# Tuning a minibinder against a DUF1870 domain-containing protein

A tryptophan, flanked by arginine, valine and proline side chains, marks the binding site on this DUF1870 domain-containing protein from Enterobacterales. Its ring offers both a broad nonpolar face and a hydrogen-bond donor to a 92-residue helical minibinder. Every structure and every effect on binding described here comes from calculation rather than experiment.

Target sequence: MTNKELKALRQILALECSEAAEHIGQVTTRTWQRWEDGSRAVPDDVANEITDFATLRDNMTEDRFEEFRRKGERITLNFYMTVDEFEKATGKRNVVMWKITNSVAGECLSAGIANLI

Starting binder sequence: MRTVQDAMAFARRGIRAVDEAVAALDRSAPKRLLELADRAESALIYFEAQPGQEREKEQLAELVGTLGYNADMYERKVERLEKQEAKRQGLN

Structure prediction before any mutation:
Amino acid sequence: MTNKELKALRQILALECSEAAEHIGQVTTRTWQRWEDGSRAVPDDVANEITDFATLRDNMTEDRFEEFRRKGERITLNFYMTVDEFEKATGKRNVVMWKITNSVAGECLSAGIANLI
Amino acid sequence: MRTVQDAMAFARRGIRAVDEAVAALDRSAPKRLLELADRAESALIYFEAQPGQEREKEQLAELVGTLGYNADMYERKVERLEKQEAKRQGLN
Repeated sequence: MTNKELKALRQILALECSEAAEHIGQVTTRTWQRWEDGSRAVPDDVANEITDFATLRDNMTEDRFEEFRRKGERITLNFYMTVDEFEKATGKRNVVMWKITNSVAGECLSAGIANLI
Repeated sequence: MRTVQDAMAFARRGIRAVDEAVAALDRSAPKRLLELADRAESALIYFEAQPGQEREKEQLAELVGTLGYNADMYERKVERLEKQEAKRQGLN
């Protein structure tokens, strides 16, 4: 995995560097930034984990498009302004899933298949 | 570091410092080890900007890469151990 690929996947997942460093890399933000700027190699298990999250996001997006096609009208998706709101709604404090959920919702809004609440 | 050889020697000492920290499980070492890796990387950038010594530069790049990777992995190991201990003690 290249430094540009790592950065692109983090951005698609809507993660800040600090969030990716803490929850995926288990490193300081500074070390994560060194992986992204190409001064250090991305560890294989970090590359695998961020790829797995990107695959999960793709599956979630595909499921929402399929729901739209089945329903025949725009769907309604939650968009959570804070991790506290996400935790209240889902029962789990999970920053990565919070940001993925919002990222999927934003894509569906942009595609014209969803309204956000 | 005045020469590519000085930078290579520095990087080799850094790699040994990481190995020693891992063997001792020195949880205070990550910050110091990452600083060594940063200095080695700065030296690599400096010498790569100069023409010549391509073989020595390739060797330096390999050593700097190894030092950086090993320091990063030890930081991750320490962070995991501290998180595991906090969970066992009920400190999340």

In the starting complex, Asp72 on binder helix 3 hydrogen-bonds to that tryptophan, target Trp35, and forms a salt bridge with target Arg40. Farther along the helix, binder Glu75, Arg76, Glu79 and Arg80 meet the target segment from Gly25 to Thr28. On helix 2, binder Asp38 pairs with target Arg34 and Arg40.

Each design below makes one mutation in the parent, meaning the best binder so far, and is compared with it.

## E41H

Binder Glu41, on helix 2, rests against target Ser39 in a loop. With histidine in its place, predicted affinity rises, and this design becomes the parent.

His41 keeps the Ser39 contact. Elsewhere, the backbone of binder Leu34 gains a hydrogen bond to target Arg40, while binder Glu75 settles against target Thr28 and bonds to its backbone. The benefit may therefore come from a small adjustment in how the whole binder sits.

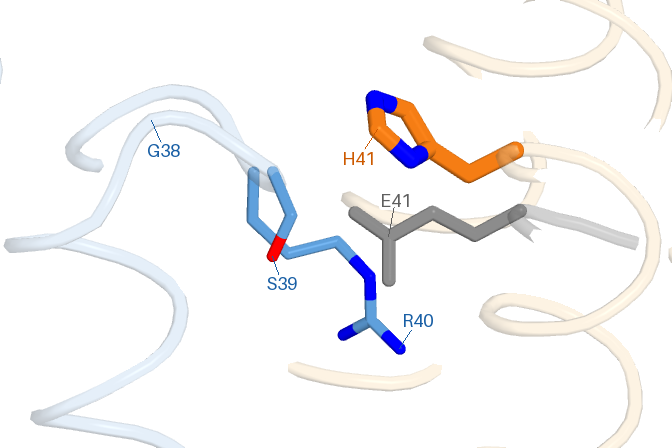
E41H is shown with the old side chain in gray, the new one in orange, and target Gly38, Ser39 and Arg40 in blue. In every panel, a dashed line is a polar contact in that particular model; the text counts only contacts that most of the models share.

## H41T

Threonine now replaces binder His41, which lies against target Ser39. The design scores far below the parent.

The calculation finds no reliable placement for the binder. Threonine is short and branches near the backbone, so it may both fill the space poorly and suit the helix less well.

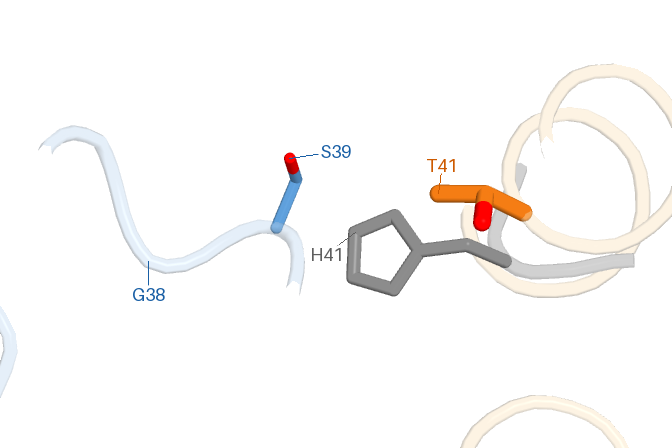
H41T is shown beside target Gly38 and Ser39.

## G68W

Binder Gly68, on helix 3, only grazes target Arg40. Changing it to tryptophan is predicted to be severely damaging.

The bound arrangement becomes uncertain. A large ring here probably intrudes on the space that target Arg40 needs to reach binder Asp38 and Asp72.

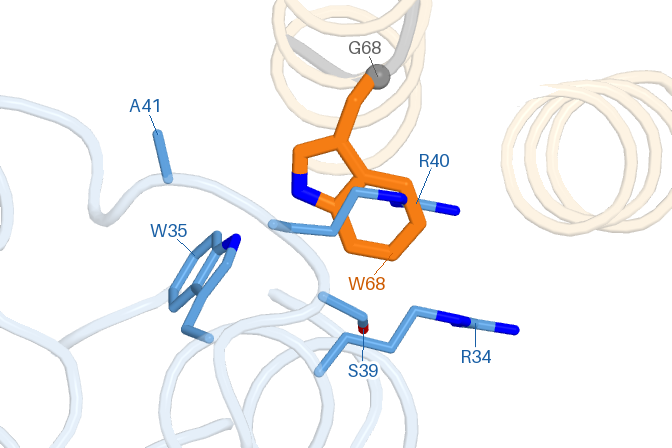
G68W is overlaid on the parent's pose near target Arg34, Trp35 and Arg40.

## Y69M

Binder Tyr69, on helix 3, touches target Pro43 in the starting complex but has no consistent target contact in the parent. When it becomes methionine, predicted affinity falls sharply.

The complex cannot be modelled with confidence, and the parent's contacts do not explain the loss. Tyrosine may help support the binder's own structure.

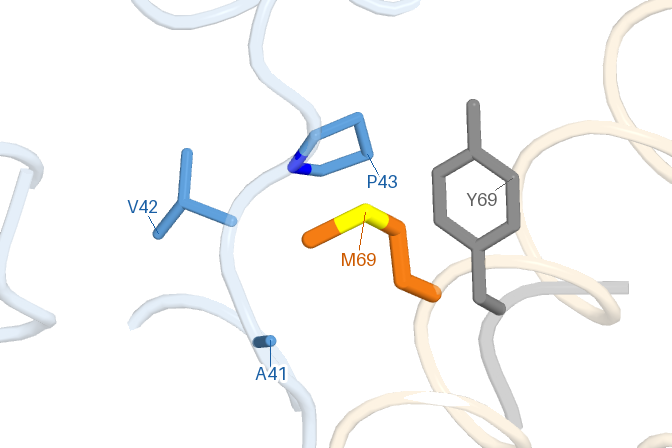
Y69M appears with target Ala41, Val42 and Pro43.

## K83R

Binder Lys83, toward the end of helix 3, brushes target Glu22. With arginine there, the design scores about level with the parent, and lysine is kept.

Arg83 makes a hydrogen bond to the backbone of target Glu22. At the edge of an interface, such a bond may do little more than replace one with water.

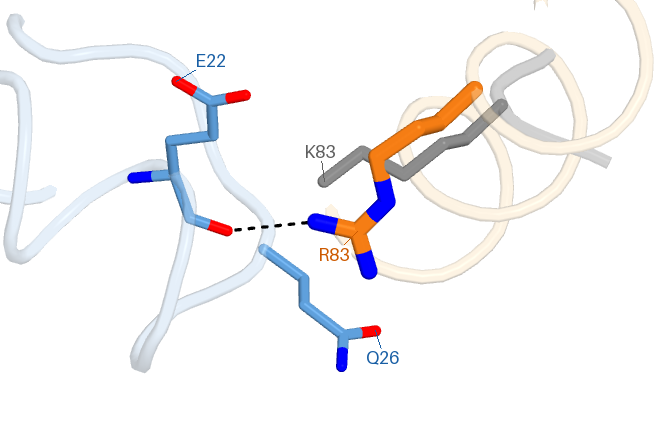
K83R is shown near target Glu22 and Gln26.

## R80T

Binder Arg80, on helix 3, lies along target Gln26 and hydrogen-bonds to it. Threonine at this position is strongly disfavored by the calculation.

No dependable binding geometry emerges. Threonine can form hydrogen bonds, but it is probably too short to reach the glutamine.

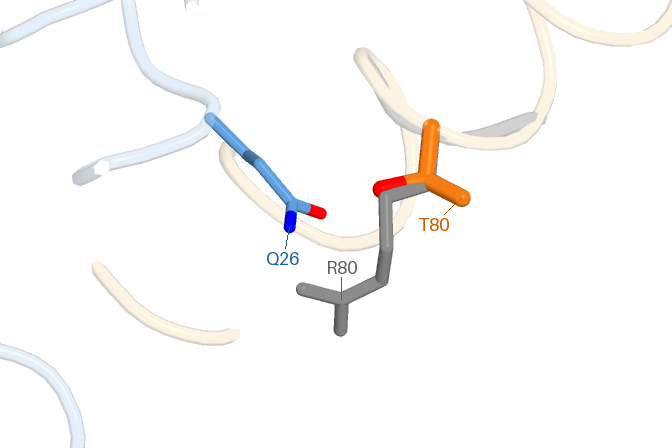
R80T is superimposed on the parent's pose beside target Gln26.

## R80M

The same binder Arg80, partner of target Gln26, is changed to methionine. Predicted affinity decreases greatly.

Again the binder's position is unresolved. Methionine has much of arginine's length but lacks its charge and hydrogen-bond donors. Together with threonine, it suggests that this position needs both reach and a polar, perhaps positive, tip.

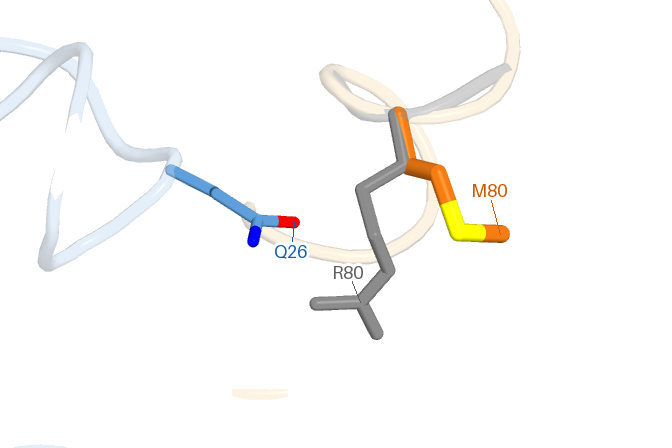
R80M is overlaid on the parent's pose next to target Gln26.

## D38W

Binder Asp38, on helix 2, sits against target Arg34 and forms salt bridges with it and with target Arg40. The tryptophan design scores far below the parent.

It yields no trustworthy model of the complex. The mutation removes a negative charge from a positive patch and adds considerable bulk, and either change could be responsible.

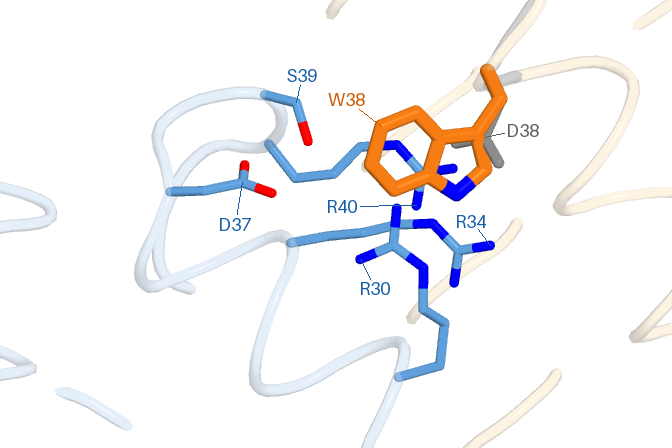
D38W is placed on the parent's pose among target Arg30, Arg34, Asp37 and Arg40.

## L34R

Binder Leu34, on helix 2, hydrogen-bonds to target Arg40 through its backbone. Mutation to arginine is predicted to be highly damaging.

The calculation cannot settle on a bound position. Repulsion is a plausible cause, since the new positive charge would lie near target Arg30, Arg34 and Arg40.

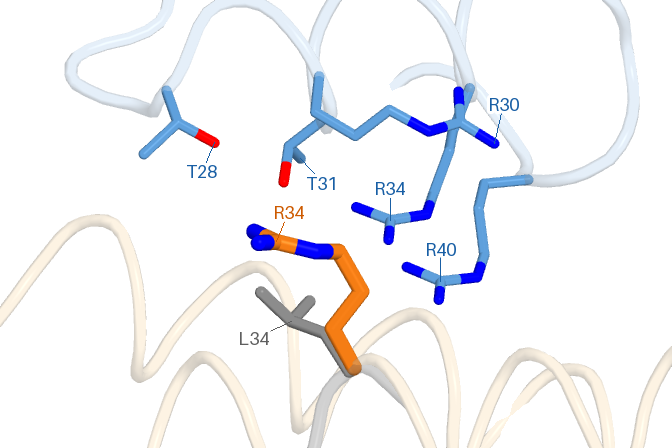
L34R is superimposed on the parent's pose near target Arg30, Thr31, Arg34 and Arg40.

## H41F

Phenylalanine takes the place of binder His41, the neighbor of target Ser39. Predicted affinity falls steeply.

The resulting model is too uncertain to supply contacts. An aromatic ring alone seems insufficient, so histidine's smaller size or polar nitrogens may matter beside this loop.

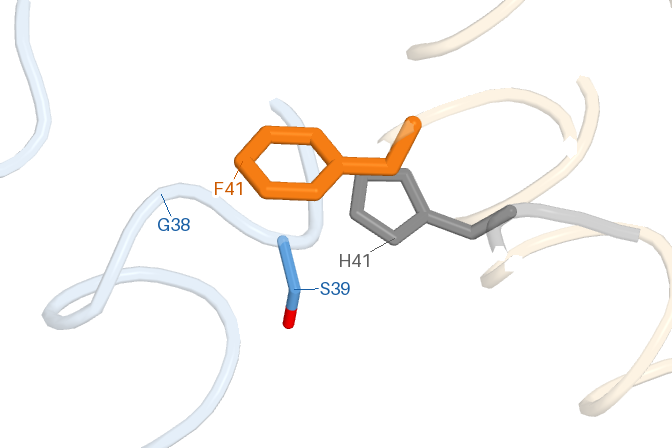
H41F appears alongside target Gly38 and Ser39.

## L34N

Binder Leu34, with its backbone bond to target Arg40, is changed to asparagine. The mutation is favored by the calculation and joins E41H in the new parent.

Asn34 keeps the backbone bond, adds a side-chain hydrogen bond to target Arg40 and leans on target Arg34. Meanwhile, packing against target Thr31 passes from binder Asp72 to binder Glu75. A compact, neutral amide probably suits this patch because it accepts hydrogen bonds from arginine, which the side chains of leucine and arginine cannot do.

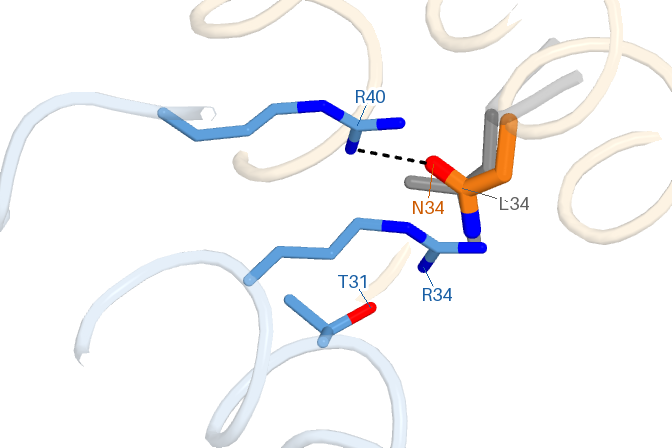
L34N is shown with target Thr31, Arg34 and Arg40.

## E79F

Binder Glu79, on helix 3, contacts target Gln26. On mutation to phenylalanine, predicted affinity increases greatly, and the design becomes the parent.

Phe79 retains the Gln26 contact and extends across target Glu22 and Val27. The ring probably covers the valine and the nonpolar stems of the other side chains. Removing a negative charge near target Glu22 may also help.

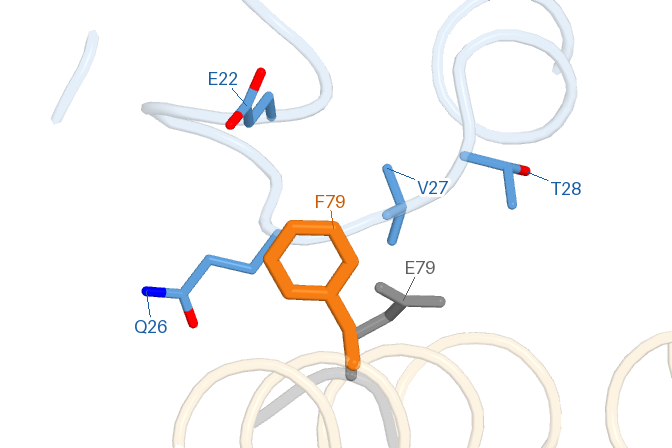
E79F is shown among target Glu22, Gln26, Val27 and Thr28.

## A37Y

Binder Ala37, on helix 2, makes only glancing contact with target Arg40. With tyrosine here, the design scores far below the parent.

Tyr37 hydrogen-bonds to the backbone of target Ser39 and presses against target Arg40. However, Arg40 loses its bond to the backbone of binder Asn34 and its salt bridge with binder Asp38, and binder His41 leaves Ser39. The large side chain appears to make its own contacts by displacing more valuable ones.

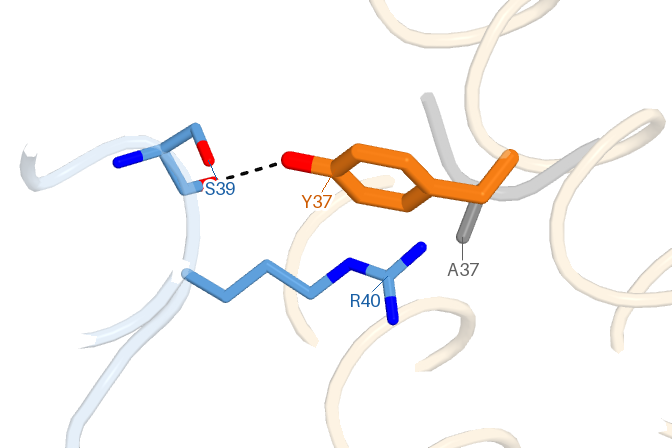
A37Y appears beside target Ser39 and Arg40.

## D72W

Binder Asp72 nestles against target Trp35 and Arg40, with a hydrogen bond to the first and a salt bridge to the second. Replacing it with tryptophan is heavily disfavored by the calculation.

No convincing complex results. Tryptophan cannot reproduce the carboxylate's polar interactions, and it may also crowd the center of the site.

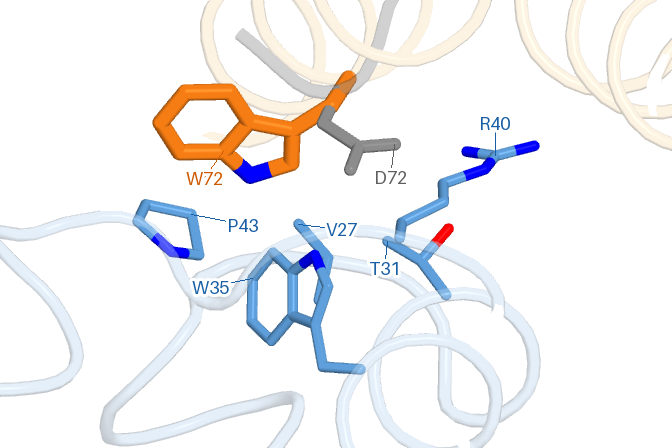
D72W is shown with target Val27, Thr31, Trp35, Arg40 and Pro43.

## D72F

Binder Asp72, the partner of target Trp35 and Arg40, next becomes phenylalanine. Predicted affinity decreases by a wide margin.

Phe72 fits against target Val27, Trp35, Pro43 and Val46, but the aspartate's polar bonds are gone and its neighbors rearrange. Binder Arg76 gives up target Val27 and Asp45 for target Glu49 and the Ile24 backbone. Binder Met73 leaves target Pro43, and binder Tyr69 gains a hydrogen bond to target Asp45. Both aromatic mutations suggest that a nonpolar ring cannot make up for a well-placed carboxylate here.

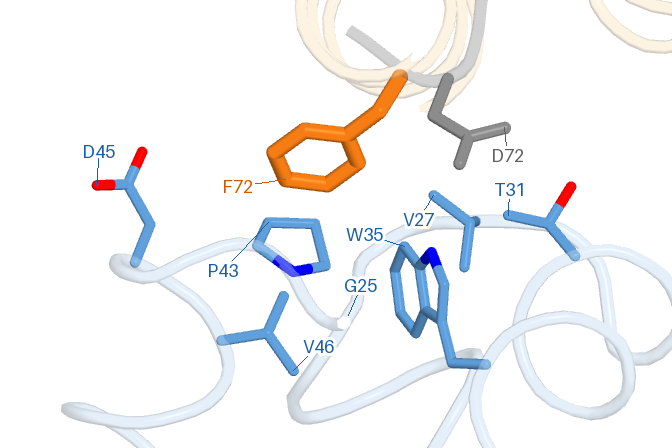
D72F is shown among target Val27, Trp35, Pro43, Asp45 and Val46.

## H41V

Valine is substituted for binder His41 at its contact with target Ser39. The design scores below the parent, so histidine stays.

Val41 scarcely reaches the serine. Histidine thus outranks glutamate, threonine, phenylalanine and valine, perhaps through its combination of moderate size and polarity. The contacts do not explain why valine costs less than the similarly shaped threonine.

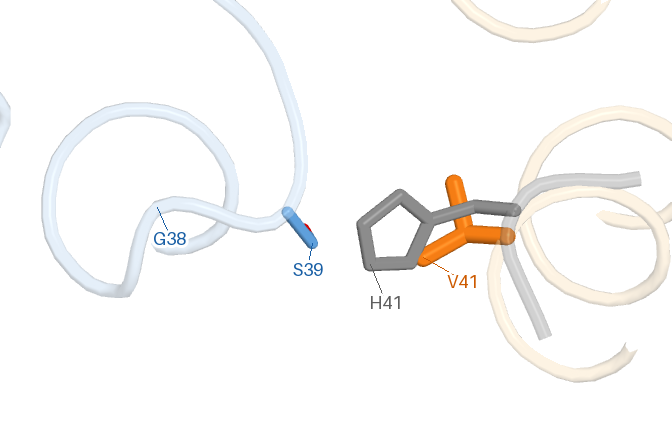
H41V is shown next to target Gly38 and Ser39.

## L34N, E41H and E79F together

The best design carries L34N, E41H and E79F. It scores far above the starting binder, and its interface is predicted with confidence.

Final binder sequence: MRTVQDAMAFARRGIRAVDEAVAALDRSAPKRLNELADRAHSALIYFEAQPGQEREKEQLAELVGTLGYNADMYERKVFRLEKQEAKRQGLN

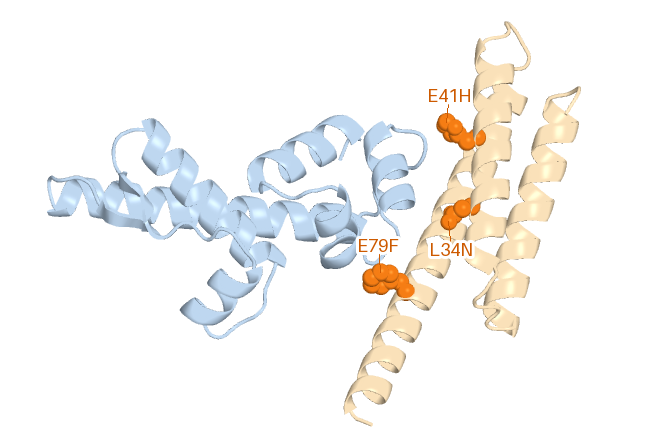
The final complex is shown with the target in pale blue, the binder in pale orange, and the side chains changed by L34N, E41H and E79F as orange spheres.

## What this target wants from a binder

Around target Trp35, Arg34 and Arg40, the predictions favor compact hydrogen-bond acceptors. Binder Asp72 and Asp38 supply negative charge, and binder Asn34 adds a neutral amide. Beside target Ser39, histidine is the preferred residue among those tried at binder position 41.

Around target Gln26 and Val27, they favor an aromatic ring at binder position 79 and a long hydrogen-bond donor, arginine, at position 80. The rest of the modelled interface is untested by mutation: binder Met73 covers target Pro43, binder Glu75 bonds to target Thr28 and Thr31, and binder Arg76 lies over target Val27 and Trp35 while pairing with target Asp45.

The predictions disfavor bulky rings in place of binder Ala37 or Gly68, positive charge at position 34, and methionine in place of Tyr69. They also disfavor trading either interface aspartate for an aromatic residue. In these models, new contacts help when they leave the polar network around target Trp35 and Arg40 intact.